Mutating a minibinder against a universal stress protein

The target is a universal stress protein from Myxococcota.

Target sequence: MKKILVGLDASPRSQDVLDTAANLAKKTGGKLVLFRAVGIPLGLPPEAYAMSPDSLENLLEREAKEYLDKMAAGAPEGIIESVLVHAGTPWRSICAAGRELGVDLIVIGSHGYQGLDRLIGTTASKVVNHAECSVLVVRSHALAE

Starting binder sequence: EPSIPGYIFMIYKYDENGDLVLKEEIKEEVSEFTDELMDRVEEYARKKYGSKNVLVMMFSEKR

Predicted complex (target, then binder):
Amino acid sequence: MKKILVGLDASPRSQDVLDTAANLAKKTGGKLVLFRAVGIPLGLPPEAYAMSPDSLENLLEREAKEYLDKMAAGAPEGIIESVLVHAGTPWRSICAAGRELGVDLIVIGSHGYQGLDRLIGTTASKVVNHAECSVLVVRSHALAE
Amino acid sequence: EPSIPGYIFMIYKYDENGDLVLKEEIKEEVSEFTDELMDRVEEYARKKYGSKNVLVMMFSEKR
């Protein structure tokens, strides 16, 4: 177990996902690649639709990268191999990155029972069912803490 | 052989030192992993081990 892809988003659950992956990497001598997929959000102001697609995509990727860099800074020293952000559908992008990087494991969270995420389906089940490597799904009950 | 895939659930609690302690391991053999399956295991864990400091993991091995 040498390379672990960690799929993260901006949700509170992402810290549990990262902590779990970091502990696993320490025990196995592996390294983490932090990964976030971004897409153009629905409901943007009309001004945003006048931007070129490349400009908006670059903005979203830069903001996601800054968020992930902050998470990586809190991780144990030397355990993070890289931080990657990619535009696209989250589950497709995570599976493609795992294949392209030749990772041994994908670690992701799930959206859980709460809110509208239950009605739309989740990235976790699609990653589990389509990944070409082992997958670990992490879900915490005490997110408010 | 096209066997039914197995998914391994691991239910942990954090102890007073912040270390994870494995409480239970559950294997489910179903044709497809779903959010409903994850939700059922979470509800089971909540009823049995409480709602605080519980972490549920699911491992799916490479086919």

Every structure here is computed, and every effect on binding is estimated from the modelled interface rather than measured.

1. With the starting binder as the template, the first mutant has E to K at position 42, in helix 1, and M to P at position 57, in strand 3. E42 forms a salt bridge with target R139 and touches H141, while M57 rests on target T20 and L136. For binding, the pair is predicted to be severely detrimental. No reliable bound arrangement emerges. Lysine may repel R139 and proline may distort the strand, but their effects cannot be separated.

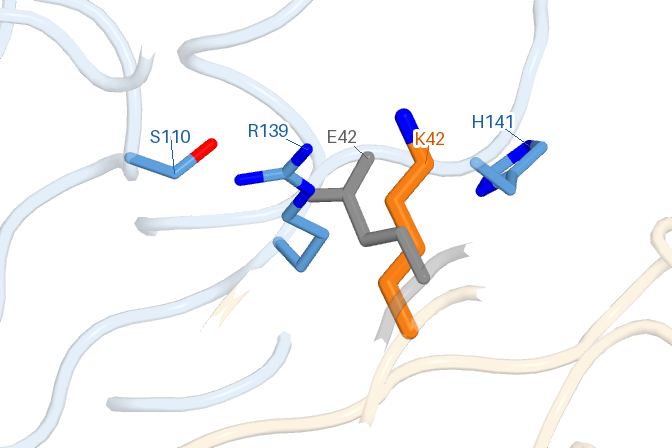
E to K at position 42 near target S110, R139 and H141, with the old side chain gray, the new one orange and target residues blue. Here and below, any dashes link polar atoms that lie close in one sampled model; the text follows the consensus of the predictions, so the two can differ.

2. Next comes S to Y at position 60, where strand 3 makes a backbone hydrogen bond with target V135. Introducing tyrosine is expected to lower binding, so the template stands. The backbone bond survives and the ring reaches target V128. An added contact need not help: fitting a bulky group here may cost more than it returns.

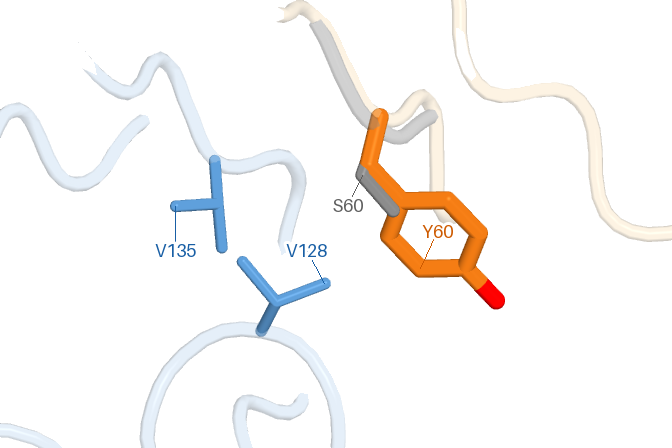
S to Y at position 60, beside target V128 and V135.

3. This mutant combines M to R at position 38, in helix 1, with L to T at position 55, in strand 3. M38 lies against target R139, and L55 against target V138 and S140. With both mutations, the binder is predicted to bind far less tightly, and neither is kept. It cannot be placed on the target with any certainty. Positive charge beside R139, a smaller nonpolar surface on the strand, or both could be responsible.

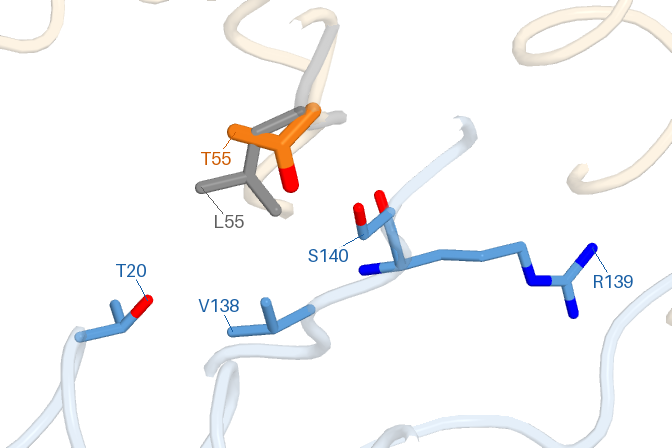
L to T at position 55, with the mutant overlaid on the template's pose near target T20, V138, R139 and S140.

4. The mutation M to F at position 38 makes the helix residue touching target R139 aromatic. The computed affinity is essentially preserved, and the template keeps methionine. F38 contacts target V137 as well as R139, and binder D35 now meets target G121. The site seems to accommodate a ring, though the extra contacts bring no clear benefit.

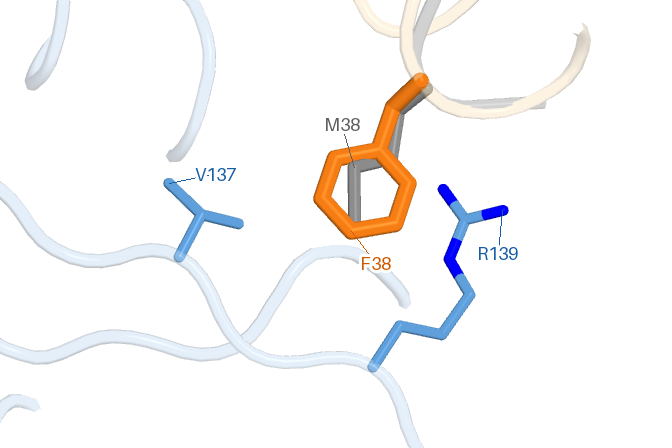
M to F at position 38, with target V137 and R139.

5. In strand 3, V to L at position 54 alters a residue whose backbone hydrogen-bonds to that of target H141. The predicted outcome is a gain in binding, and this mutant becomes the template. L54 keeps the bond and also packs against H141. Leucine extends one carbon farther than valine, which probably lets it reach the histidine without disturbing the backbone pairing.

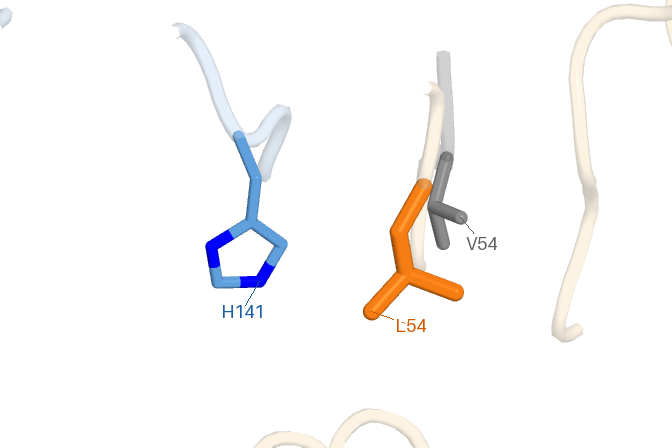
V to L at position 54, next to target H141.

6. The mutation S to L at position 60 revisits the strand residue paired with target V135. As far as binding goes, the model finds leucine detrimental, and serine stays. The backbone bond persists, binder F59 gains contact with target L105, and binder K62 hydrogen-bonds to the backbone of target A131. These gains do not explain the decline, but together with the tyrosine result it suggests that position 60 prefers a small or polar residue like serine to a bulky one.

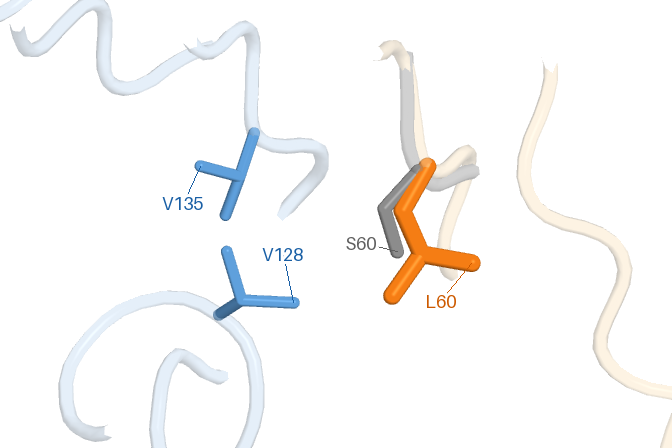
S to L at position 60, beside target V128 and V135.

7. Here E to L at position 32, in a loop, accompanies F to Q at position 59, in strand 3. E32 hydrogen-bonds to target N129, and F59 covers target S134 and L136. Introducing the pair is predicted to weaken binding, leaving the template as it is. The binder settles in a different pose, with L32 making no lasting contact and Q59 touching target C133 and S134. Losing either the loop's hydrogen bond or the ring's nonpolar contact with L136 could contribute.

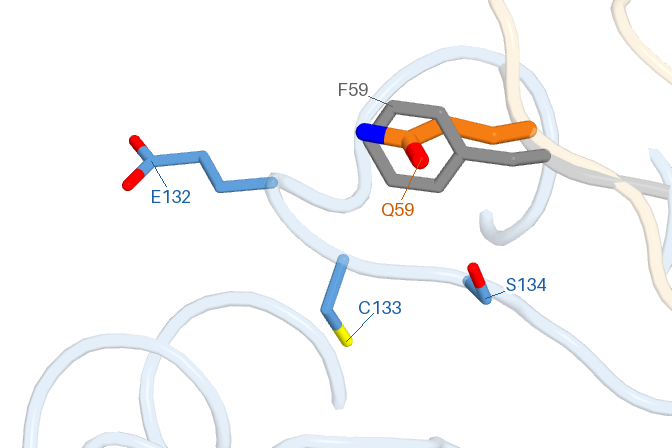
F to Q at position 59, with the template overlaid on the mutant's pose near target E132, C133 and S134.

8. The same E to L at position 32 now comes with F to E at position 59, again replacing the partners of target N129 and of target S134 and L136. In the model, this binder appears to bind much less tightly, and it is set aside. L32 leans on N129, E59 only grazes target V135 and L136, and binder K62 loses its backbone hydrogen bond to S134. Since this mutant differs from the previous one only at position 59, a charge near nonpolar L136 seems even less suitable than a neutral amide.

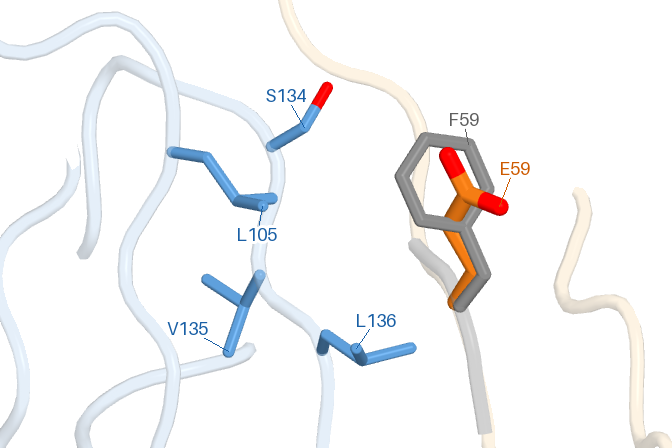
F to E at position 59, among target L105, S134, V135 and L136.

9. This mutant carries F to W at position 33, in a loop, and D to E at position 39, in helix 1. F33 sits on target S125 and V128 and makes a backbone hydrogen bond to N129, while D39 forms a salt bridge with target R118. Where both mutations are made, predicted affinity falls sharply, so the template is unchanged. W33 keeps the packing but loses the hydrogen bond, and E39 finds no stable partner. Both mutations conserve chemical character, so added size may upset the geometry at either site.

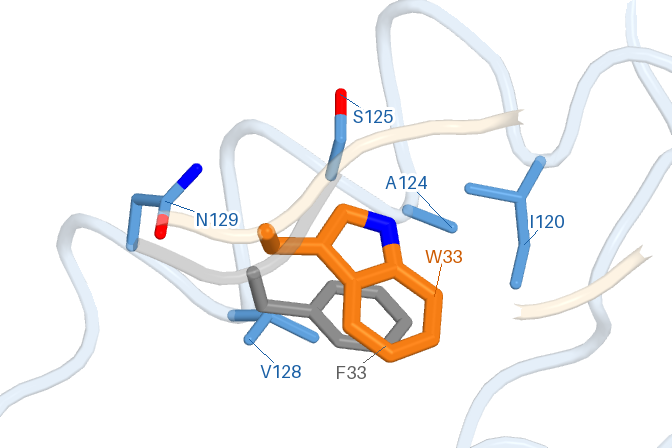
F to W at position 33, with target I120, A124, S125, V128 and N129.

10. Helix 1 receives M to F at position 38 and E to D at position 42. Both old residues lie against target R139, with E42 also forming a salt bridge to it. The computed outcome is a gain in binding, and both mutations enter the template. F38 contacts target S110, V137 and R139, while D42 retains the salt bridge and adds a hydrogen bond to target H141. Binder M57 shifts from target T20 to V138. Because F38 alone is neutral on an earlier template, the gain may come from the shorter acid or from how the residues fit together.

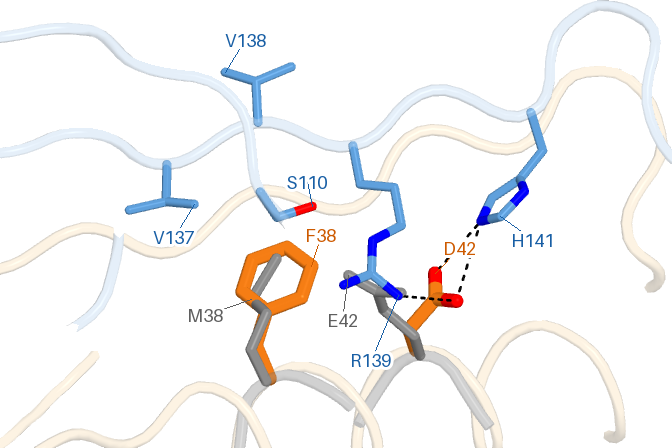
M to F at position 38 and E to D at position 42, with target S110, V137, V138, R139 and H141.

11. The mutation K to E at position 52 reverses the charge of a loop residue that only brushes target E145. For binding, it is predicted to be neutral, and it is not adopted. E52 makes only glancing contact with target H141. The position is probably too peripheral for its charge to matter much.

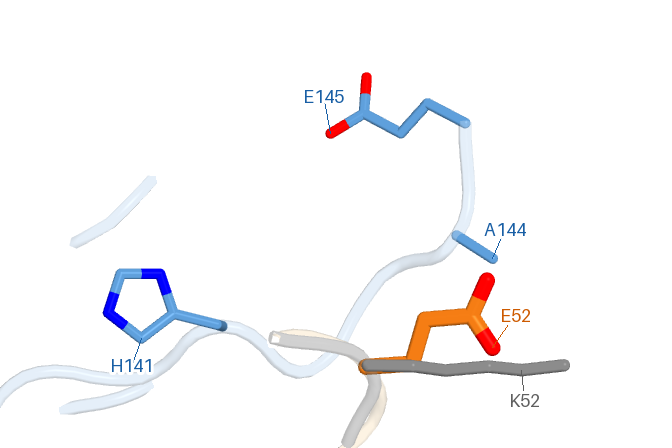
K to E at position 52, near target H141, A144 and E145.

12. Next, E to P at position 32 is paired with L to I at position 55. In the current template, loop residue E32 touches target N129 and strand residue L55 touches target S140. Introducing both is expected to leave binding intact, and the template stays. P32 hardly reaches N129, I55 still meets S140, and binder M57 moves from target V138 back to T20. The loop seems to tolerate proline, and isoleucine plausibly does the same nonpolar job as leucine.

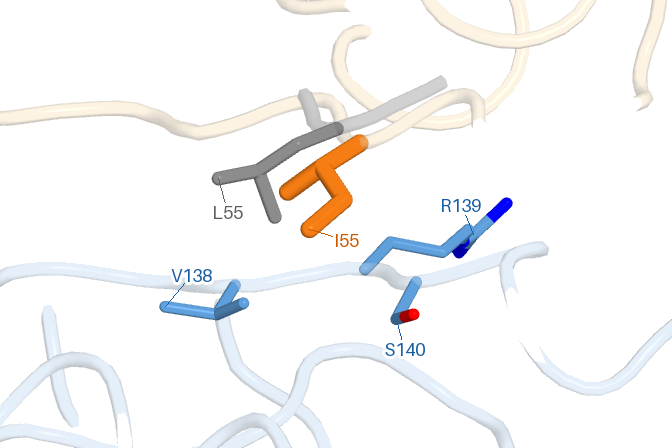
L to I at position 55, beside target V138, R139 and S140.

13. This mutant has Y to F at position 7, in strand 1, and L to M at position 37, in helix 1. Y7 rests on target V128, whereas L37 has no consistent target contact. With these mutations, the modelled binder appears to bind about as tightly, and neither is carried forward. F7 still meets V128 and M37 remains uninvolved, suggesting that the ring at position 7 makes its contact without needing the hydroxyl.

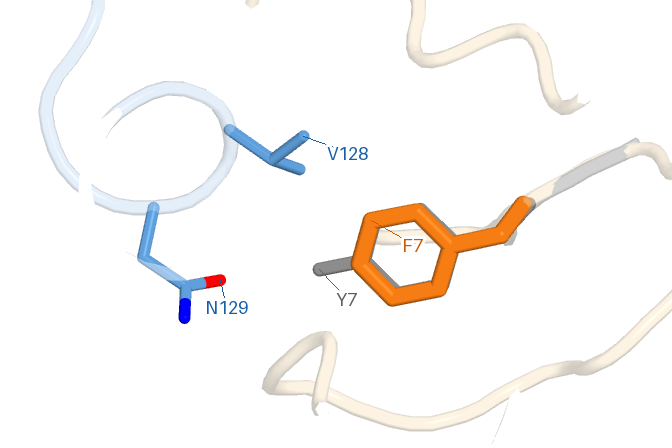
Y to F at position 7, near target V128 and N129.

14. Here R to H at position 46, in helix 1, joins the reversion L to V at position 54. Both old side chains press against target H141. Where the two are replaced, computed affinity drops, so the template keeps R46 and L54. H46 touches and hydrogen-bonds to H141, but V54 retains only its backbone bond. Binder L55 gains target V138, which binder M57 trades for T20. Given mutant 5, the lost leucine contact is a likely cause, although H46 may also play a part.

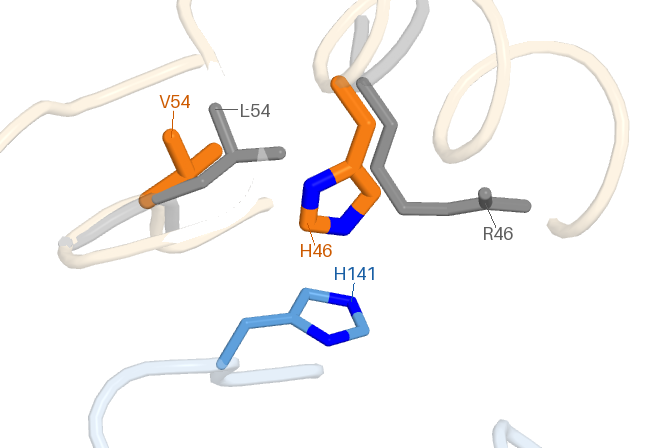
R to H at position 46 and L to V at position 54, around target H141.

15. The mutation D to W at position 42 replaces the helix residue that forms a salt bridge with target R139 and a hydrogen bond with H141. The predicted outcome is no real change in binding, and aspartate remains. W42 spreads over target R139, S140 and H141. Binder R46 and L54 stop packing against H141, and contact with target V138 passes from binder M57 to L55. The broad ring may compensate for the lost interactions, so an acid does not seem essential here.

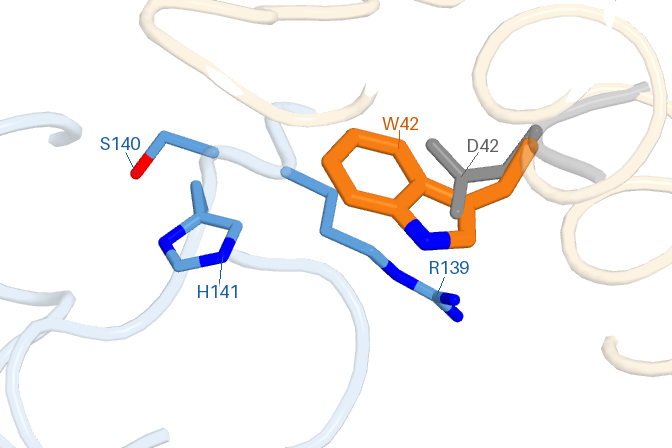
D to W at position 42, with target R139, S140 and H141.

16. In strand 3, M to Q at position 58 changes a residue that nestles against target V128 and V137 and pairs with the V137 backbone. As far as binding goes, glutamine is predicted to be strongly detrimental, and it is rejected. Q58 keeps the backbone bond but loses the packing against both valines, and binder Y7 also loses V128. The two side chains are similar in length, so the likely problem is a polar amide on a nonpolar patch.

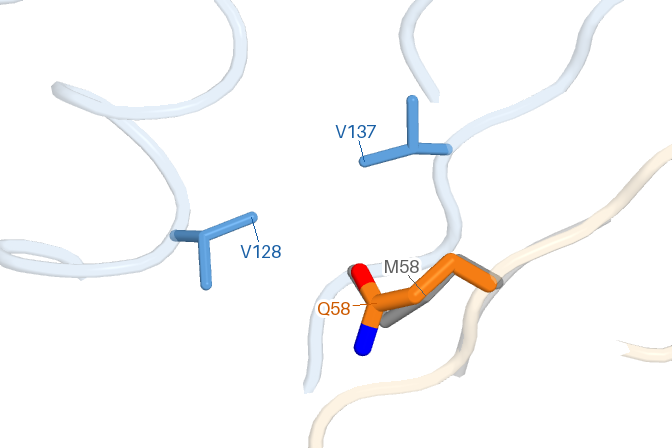
M to Q at position 58, beside target V128 and V137.

The best design overall is mutant 10, which carries M to F at position 38, E to D at position 42 and V to L at position 54. It is predicted to bind far better than the starting binder, and its interface is modelled with confidence.

Final binder sequence: EPSIPGYIFMIYKYDENGDLVLKEEIKEEVSEFTDELFDRVDEYARKKYGSKNLLVMMFSEKR

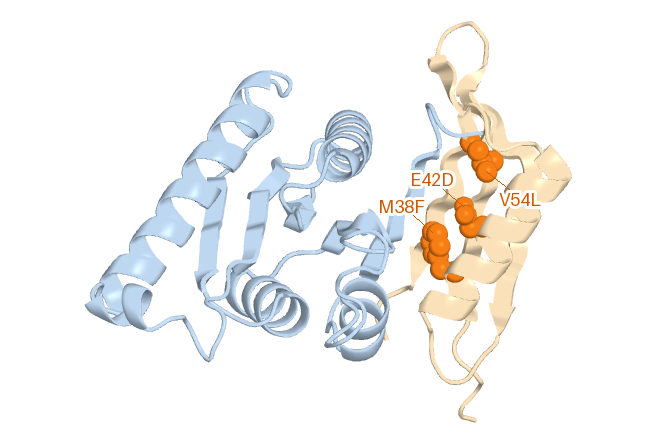
The final complex, with the target pale blue, the binder pale orange and the side chains that differ from the start as orange spheres.

The predictions favor a binder whose strand pairs with the target backbone, through binder positions 54, 56, 58 and 60 opposite target H141, R139, V137 and V135. Side chains along that strand matter even when the pairing holds. The preferred choices are leucine at 54 to reach target H141, nonpolar methionine at 58 against target V128 and V137, and a small serine at 60. Paired mutations also point to phenylalanine at 59 over target L136, with either leucine or isoleucine at 55.

On the binder's helix, the predictions favor F38 together with D42 around target R139, although tryptophan serves about as well at 42. Aromatic rings at binder positions 7 and 33 cover target V128, while positions 37 and 52 accept the mutations tried.

The models disfavor bulk at binder position 60, a polar side chain at 58 and negative charge at 59. Positive charge at 38 or 42, threonine at 55, proline at 57 and larger residues at 33 and 39 also call for caution, though each is seen only alongside another mutation.